# Substitutions in a minibinder against a Capnocytophaga immunity protein

Our target was an Immunity protein 43 domain-containing protein from Capnocytophaga.

Target sequence: MKYYTLSESTDTNIIGYYPQTDVSEDSEFFSVFIDFQTRIEEFPEHIPKYIIILNKKAYPTDFIERVSVPYGLVVNNKIKSLITLYSLPNHKFYDTEVIYKKSKLNYYWFHFYDDIFQYIDMKKSKFILKWRDVIQEFCFTSKEFYLSKEQETFGDFEKNLIIKEVYLLNSFPKYDIFHFEGRNIISEKLLNAFIENNITGYEVSEYDILKTE

Starting minibinder: YGPFYRVVSKIPKKMTLAQMKKLLKNVKKELPKVEANPDDMPPDAHKKLVRDMKHLIEYLEKEIAKAEQ

Here is the predicted structure of the unmutated complex.
Amino acid sequence: MKYYTLSESTDTNIIGYYPQTDVSEDSEFFSVFIDFQTRIEEFPEHIPKYIIILNKKAYPTDFIERVSVPYGLVVNNKIKSLITLYSLPNHKFYDTEVIYKKSKLNYYWFHFYDDIFQYIDMKKSKFILKWRDVIQEFCFTSKEFYLSKEQETFGDFEKNLIIKEVYLLNSFPKYDIFHFEGRNIISEKLLNAFIENNITGYEVSEYDILKTE
Amino acid sequence: YGPFYRVVSKIPKKMTLAQMKKLLKNVKKELPKVEANPDDMPPDAHKKLVRDMKHLIEYLEKEIAKAEQ
């Protein structure tokens, strides 16, 4: 099965204006992650008041640019109703207030997570530790080895831990959308559903790092 | 803005004082580089990135002050 990275569109013919959104100064925070430290693996009952301003020159697409949340997606009810028909990891839809030209629109912060690392074939998969011109390639060998390298790079803007190739175990639940290493990944099946339903506001590219064989 | 948001996405729920100080030092080092070089970023997107970096600095300074009280 092919997989694609999914991101919010920046094409102004589609979204009308870039950046499409901003956080309202009336919100209880500028960043849910920084101010309230919501962890990606946690699904709190509710989040603090979060108000998105959709630029008056922009269009209210089905996906809109997320702001002040570092993961997940901001989606309307059309996407929510569609995507729940597909294979999802643990997830929650949080009501998100969106202001557009004095009107309130119904959107959701779609938060989803499972630790994909448990489904990685460590024997076949490789990562790169990159620091300036120095590149070191590693096999995963173990989760503990990978995590020690990840810890080494904490807070570092120059030293990057990069996944080169990932092979999934047969135990992978075959989620149609999941988060992996800072990216939102969708299956070809879900992409086709977005196309068939004329979903707007997203971009995709092939995710070559994820090997199907 | 990739590096900044990558780093923010890995912040643990509770940071040690040492972690907060390391992150603060690194963000303060990066902010003037980002301000000086928009690197083909649209002006409004660059403005948002600078604001988010400054917000993280303010947050860390507040938390470090609380921890050293």

Every structure and outcome here was computed, and no affinity was measured.

## Leu56→Val and Tyr59→Thr

We began in the binder's third helix, where Leu56 and Tyr59 touched target Ile34, and Tyr59 hydrogen-bonded to target Gln37. Should the binder carry valine and threonine there, the prediction went, its affinity would hold about steady. Thr59 kept Ile34, but Val56 had no stable contact and the hydrogen bond vanished, so those lost contacts seemed dispensable. The starting design remained the current lead.

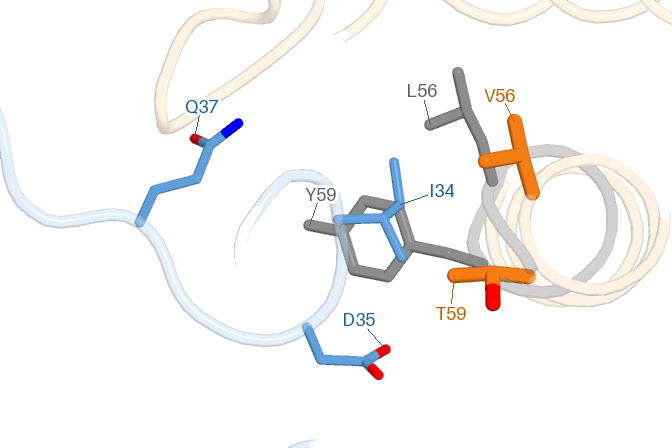
Tyr59→Thr and Leu56→Val near target Ile34 and Gln37, with old side chains gray, new ones orange and target residues blue. In every panel, a dashed line is a polar contact in that particular model; only those that persist from model to model count as bonds in the text.

## Leu23→His and Lys48→Met

Binder Leu23 grazed target Gly155, while Lys48 reached the target's Pro19, Thr21 backbone and Glu65. Here the substitutions lowered predicted binding sharply. The mutant could not be placed reliably. Methionine cannot form lysine's salt bridge to Glu65, a plausible cause, though His23 may have contributed.

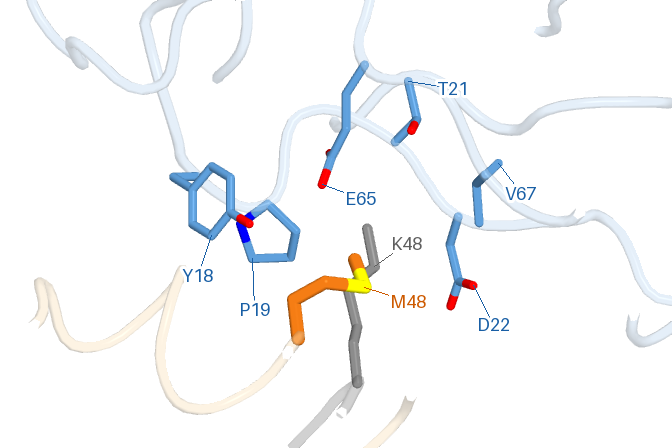
Lys48→Met near target Pro19, Thr21 and Glu65.

## Val8→Met and Pro12→Arg

Binder Val8 rested against target Phe33, and Pro12, in the following loop, against target Phe154. We annotated this pair as roughly affinity-neutral in prediction, and the current lead stood. Met8 had no lasting contact, while Arg12 formed salt bridges with target Glu150 and Glu181. These gains may have offset the lost packing.

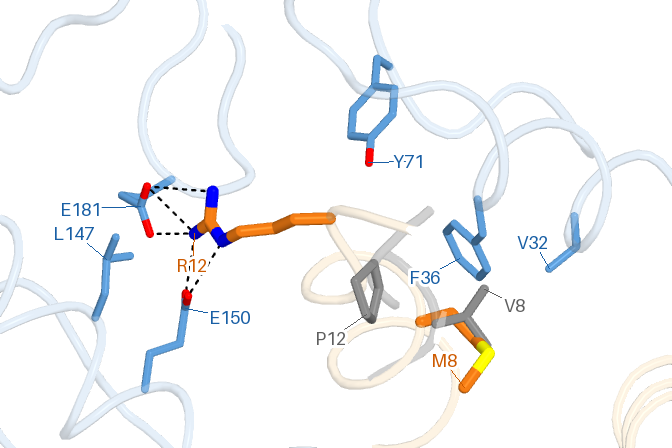
Pro12→Arg and Val8→Met, with the old binder laid onto the new pose, near target Tyr71, Glu150 and Glu181.

## Lys13→Arg and Glu30→Asp

The binder's loop residue Lys13 touched target Arg39 and paired with target Glu42; Glu30, in the second helix, lay against target Phe157. Owing to these substitutions, the modelled complex weakened. Both new residues kept those partners, although binder Val8 lost target Phe33. The contacts offered no clear explanation.

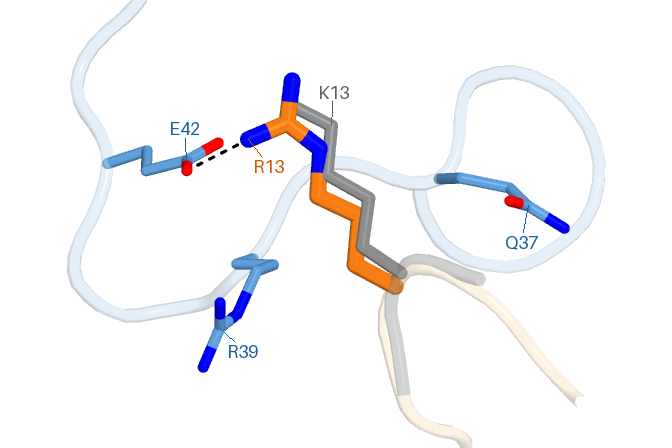
Lys13→Arg near target Arg39 and Glu42.

## Val8→Leu and Val27→Lys

These two binder valines met the target's Phe33 and Phe157, respectively. Should the binder carry leucine and lysine instead, its affinity was expected to fall. No trustworthy pose emerged, so we could only suspect that a charge fitted poorly beside Phe157, or that leucine altered the packing.

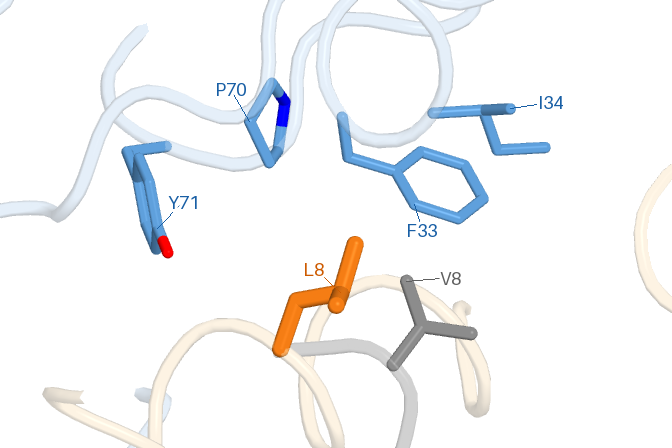
Val8→Leu near target Phe33 and Ile34.

## Lys10→Pro and Lys14→Ile

Binder Lys10, in the first helix, formed a salt bridge with target Glu150, while Lys14 had no regular partner. Here predicted binding dropped. Ile14 found target Arg39, but Pro10 held nothing, and binder Lys13 lost its salt bridge too. Proline removes both the charge and a backbone hydrogen-bond donor, so it may have disturbed the helix's end.

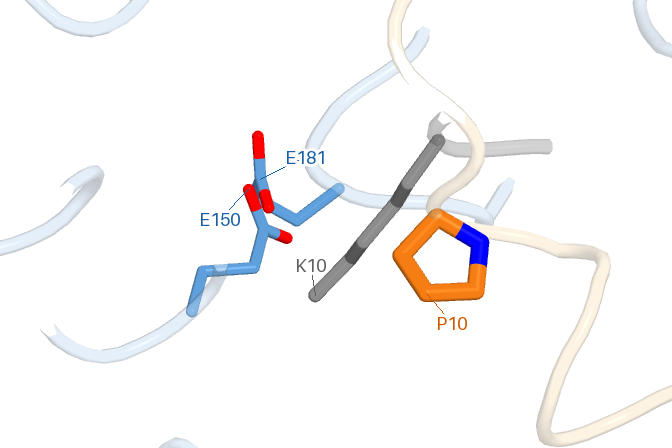
Lys10→Pro near target Glu150 and Glu181.

## Val27→Thr and Asp52→His

Binder Val27 touched target Phe157, and Asp52, in the third helix, made no consistent contact. The computed annotation was strongly affinity-enhancing, and this mutant became the current lead, carrying both substitutions forward.

Thr27 kept Phe157, and His52 just brushed target Val67, which hardly explained so large a gain. Perhaps removing a carboxylate beside a hydrophobic patch helped, but we could not separate the two substitutions.

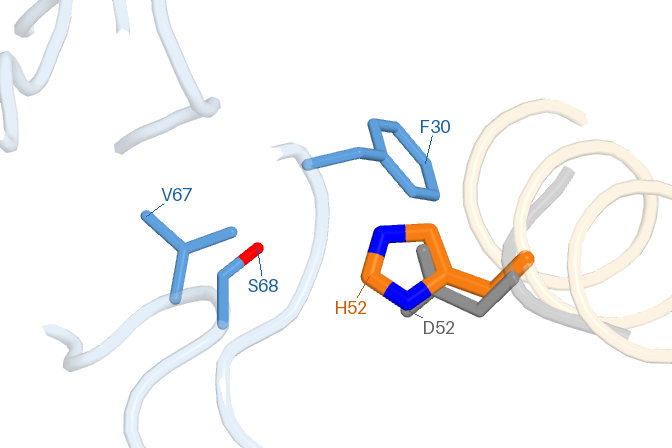
Asp52→His near target Phe30, Val67 and Ser68.

## Asn26→Leu and Glu30→Tyr

Both binder residues leaned on target Phe157, and Asn26 also hydrogen-bonded to the target's Gly155 backbone. Owing to this pair, the predicted complex weakened severely. Its pose was too uncertain to read. Leucine's side chain cannot make that hydrogen bond, and tyrosine may have crowded the loop.

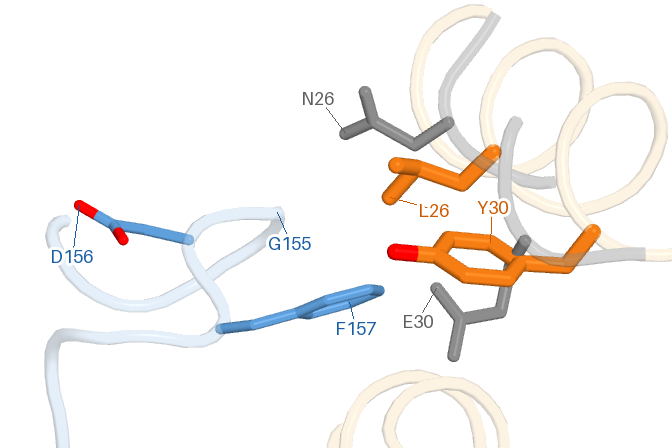
Asn26→Leu and Glu30→Tyr near target Gly155, Asp156 and Phe157.

## Arg6→Ser and Val7→Phe

In the first helix, binder Arg6 hydrogen-bonded to the target backbone at Asp156 and Phe157 and touched Asn160. Binder Val7 sat against target Gly155 and Phe157. Should the binder carry serine and phenylalanine, its modelled affinity would fall steeply. Ser6 lost its partners, Phe7 only skimmed Gly155, and binder Phe4 left Phe157. Serine was probably too short, and phenylalanine possibly too bulky.

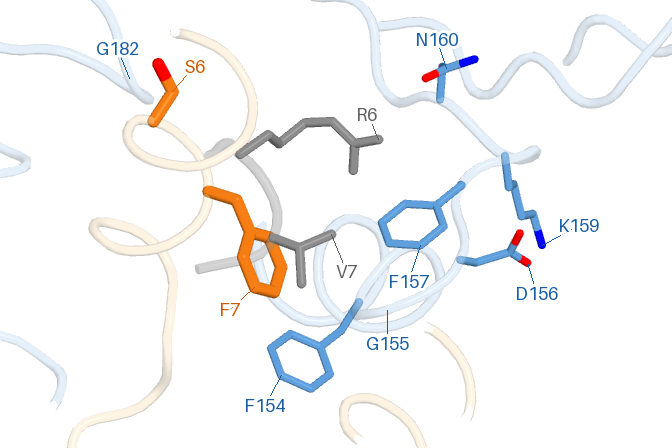
Arg6→Ser and Val7→Phe near target Gly155, Asp156, Phe157 and Asn160.

## Lys48→Arg and His55→Gln

Binder Lys48 engaged the target's Thr21 backbone and Glu65, while His55 lay against target Phe30. Here the substitutions raised predicted binding, and both passed into the current lead.

Arg48 kept both polar links and touched target Pro19. Gln55 stayed on Phe30, where binder Val8, Leu56 and Tyr59 joined it. Fuller packing around that ring, or arginine's broader hydrogen-bonding group, could have accounted for the gain.

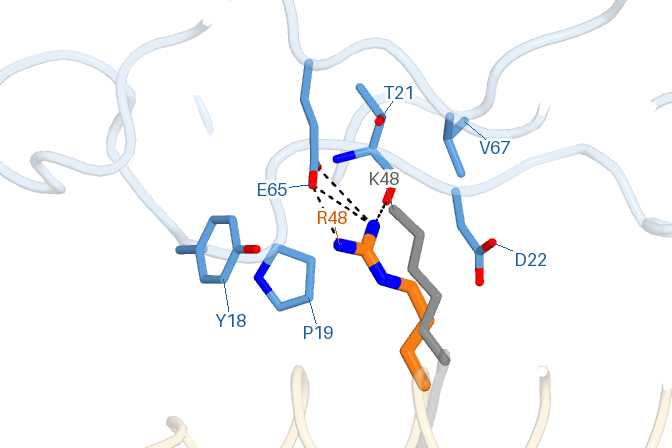
Lys48→Arg near target Pro19, Thr21 and Glu65.

## Val8→Met and Glu30→Ile

Binder Val8 now touched the target's Phe30 and Phe33, and binder Glu30 still met target Phe157. We annotated the mutant as affinity-reducing in prediction. Both replacements kept those contacts, but binder Arg6 lost its hydrogen bond to target Asp156. Since Met8 had appeared in a neutral pair, suspicion leaned toward Ile30, without proof.

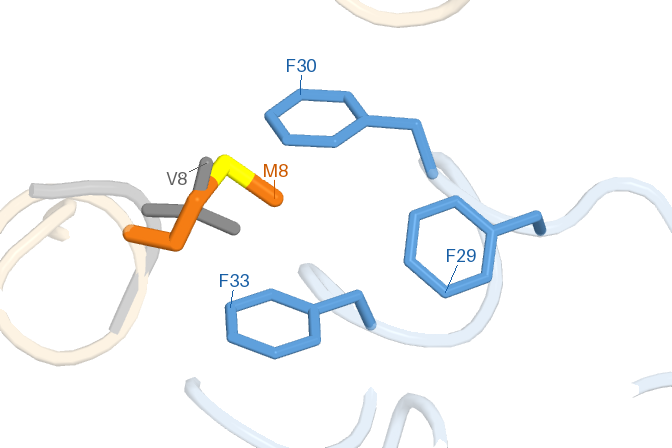
Val8→Met near target Phe29, Phe30 and Phe33.

## Thr27→Leu and Gln55→Tyr

Binder Thr27 only grazed target Phe157 by now, and Gln55 rested on target Phe30. Owing to these larger side chains, the computed complex weakened. Leu27 packed more fully and Tyr55 kept Phe30, but binder Tyr59 lost that ring and Asp44 lost its packing against target Tyr17. The added bulk may have displaced the third helix.

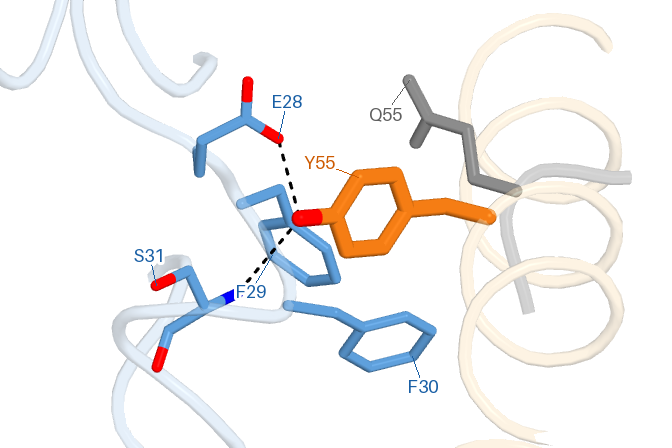
Gln55→Tyr near target Phe29 and Phe30.

## Lys13→Arg and Glu30→Ala

In the current lead, Lys13 lightly touched target Ile34, and Glu30 lay against target Phe157. Should the binder carry arginine and alanine, its affinity was predicted to fall. Arg13 gained target Thr38 and a salt bridge to Glu42, and Ala30 kept Phe157. Yet binder Arg6 again lost Asp156, and Asp44 its Tyr17 packing, perhaps outweighing the new bridge.

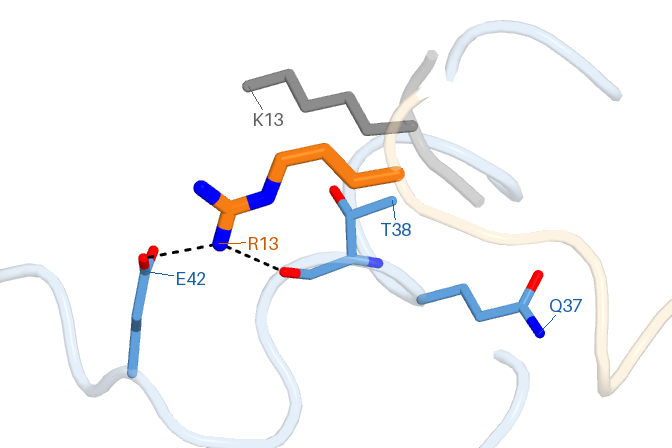
Lys13→Arg near target Thr38 and Glu42.

## Arg6→Ser and His52→Trp

Binder Arg6 held the target's Asp156 and Phe157 backbone, and His52 had settled against target Phe29. Here modelled binding dropped greatly. Trp52 spread across target Phe29, Phe30 and Val67, but Ser6 merely brushed Asn160, and binder Lys10 lost its salt bridge. Both mutants containing Ser6 had now suffered badly, suggesting that arginine's backbone bonds mattered, although neither isolated it.

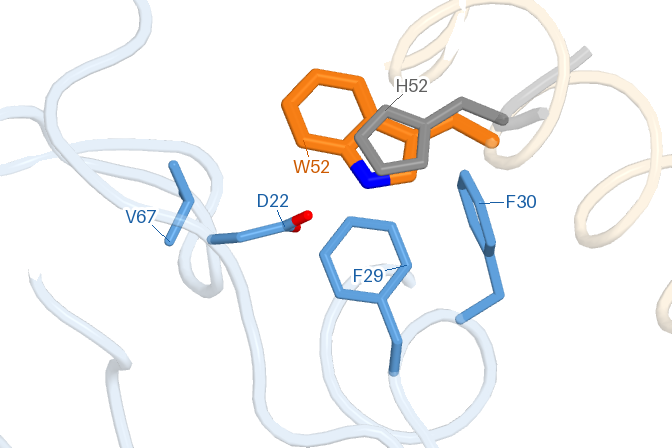
His52→Trp near target Phe29, Phe30 and Val67.

## Phe4→Leu and Lys22→Ala

Binder Phe4 met target Phe157, and Lys22, in the second helix, hydrogen-bonded to the target's Phe154 backbone. The predicted annotation was affinity-reducing. Leu4 kept its contact, Ala22 made none, and binder Glu30 came close to target Glu158. The lost bond, the missing aromatic ring or repulsion between the glutamates could each have contributed.

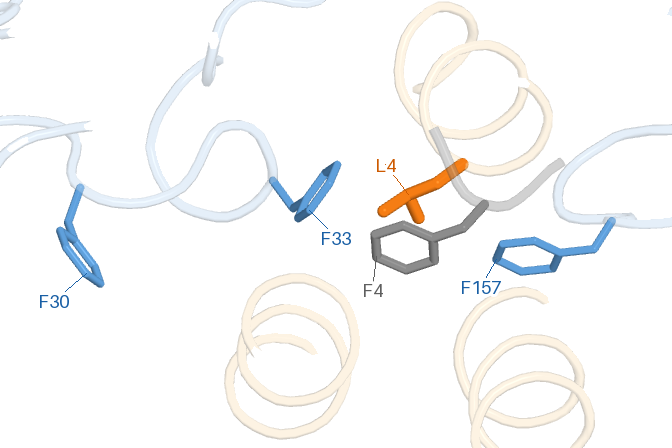
Phe4→Leu near target Phe30, Phe33 and Phe157.

## Glu30→Met and Asp44→Ser

Binder Glu30 touched target Phe157, while Asp44, early in the third helix, both lay against and hydrogen-bonded to target Tyr17. Owing to this pair, the complex weakened in the model. Both packing contacts survived, but Ser44 bonded to the target's Tyr18 backbone instead. That may have been a poorer anchor, though every mutant that replaced Glu30 had lost ground.

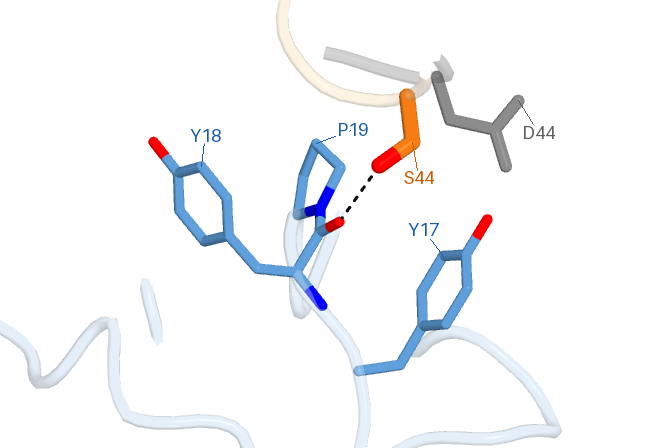
Asp44→Ser near target Tyr17, Tyr18 and Pro19.

## Thr27→Ser and Arg48→Lys

Binder Thr27 skimmed target Phe157, and Arg48 engaged the target's Pro19, Thr21 and Glu65. Should the binder carry serine and lysine, its expected affinity would fall. Both kept the same partners, so the contacts did not explain the loss. It fitted a preference for arginine at 48, but losing threonine's methyl group might also have mattered.

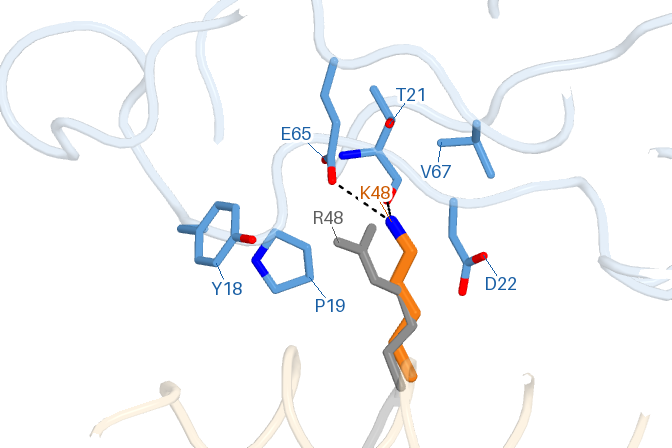
Arg48→Lys near target Pro19, Thr21 and Glu65.

## Asn26→Met and Leu56→Phe

Binder Asn26 bonded to the target's Gly155 backbone and touched Phe157, while Leu56 met target Phe30. Here the substitutions lowered predicted binding. Met26 kept Phe157 without the hydrogen bond, and Phe56 found no stable partner. As with leucine earlier, a hydrophobic residue at 26 probably could not replace the amide.

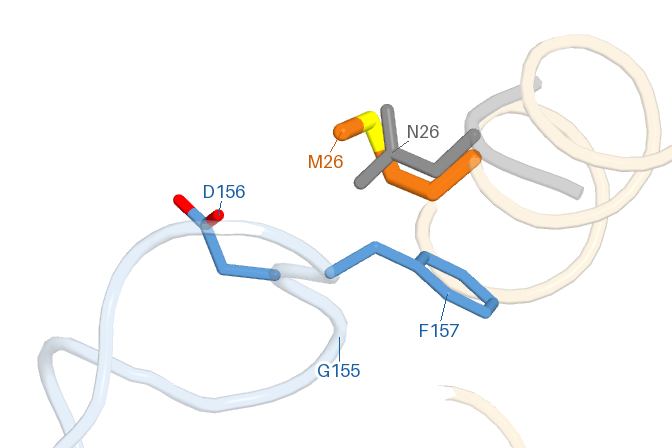
Asn26→Met near target Gly155, Asp156 and Phe157.

## The final design and what the target favored

The best design carried Val27→Thr, Lys48→Arg, Asp52→His and His55→Gln. It was predicted to bind far better than the start, with a confidently modelled interface.

Final sequence: YGPFYRVVSKIPKKMTLAQMKKLLKNTKKELPKVEANPDDMPPDAHKRLVRHMKQLIEYLEKEIAKAEQ

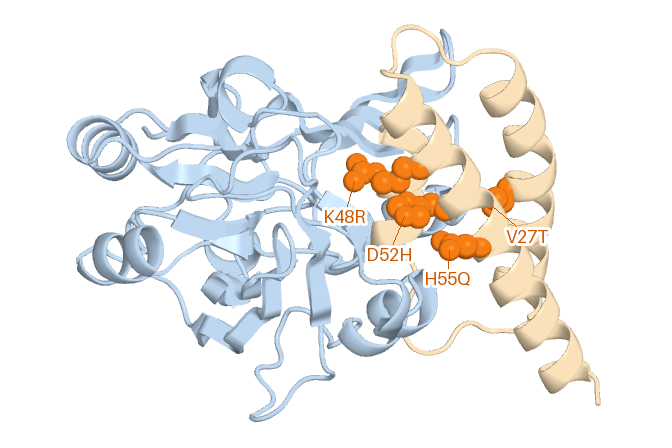
The final complex, with the target pale blue, the binder pale orange and side chains that differ from the start as orange spheres.

Because substitutions came in pairs, our lessons about single positions remained inferences. At the target's loop from Phe154 to Phe157, the predictions favored covering the rings while hydrogen-bonding to the backbone. Binder Phe4, Val7 and Glu30 met Phe157, while Pro12, Met15 and Gln19 covered Phe154. Arg6, Lys22 and Asn26 supplied the backbone bonds, calling for polar side chains with enough reach.

Around the target's Phe29, Phe30, Phe33 and Ile34, the predictions favored mostly moderate side chains: binder Val8, His52, Gln55 and Leu56, with Tyr59 alongside. Threonine was the preferred small residue at binder position 27. Elsewhere they favored complementary polar groups, with binder Arg48 at target Glu65 and Thr21, Asp44 at target Tyr17 and Lys10 at target Glu150. Binder Arg51 also paired with target Asp22, but was never varied.

The predictions argued against shortening binder Arg6, removing the charge at 48, making 26 hydrophobic, replacing Glu30 or putting proline at 10. They also discouraged larger aromatics at binder positions 7, 52, 55 and 56, since no mutant carrying one improved, even when it made new contacts.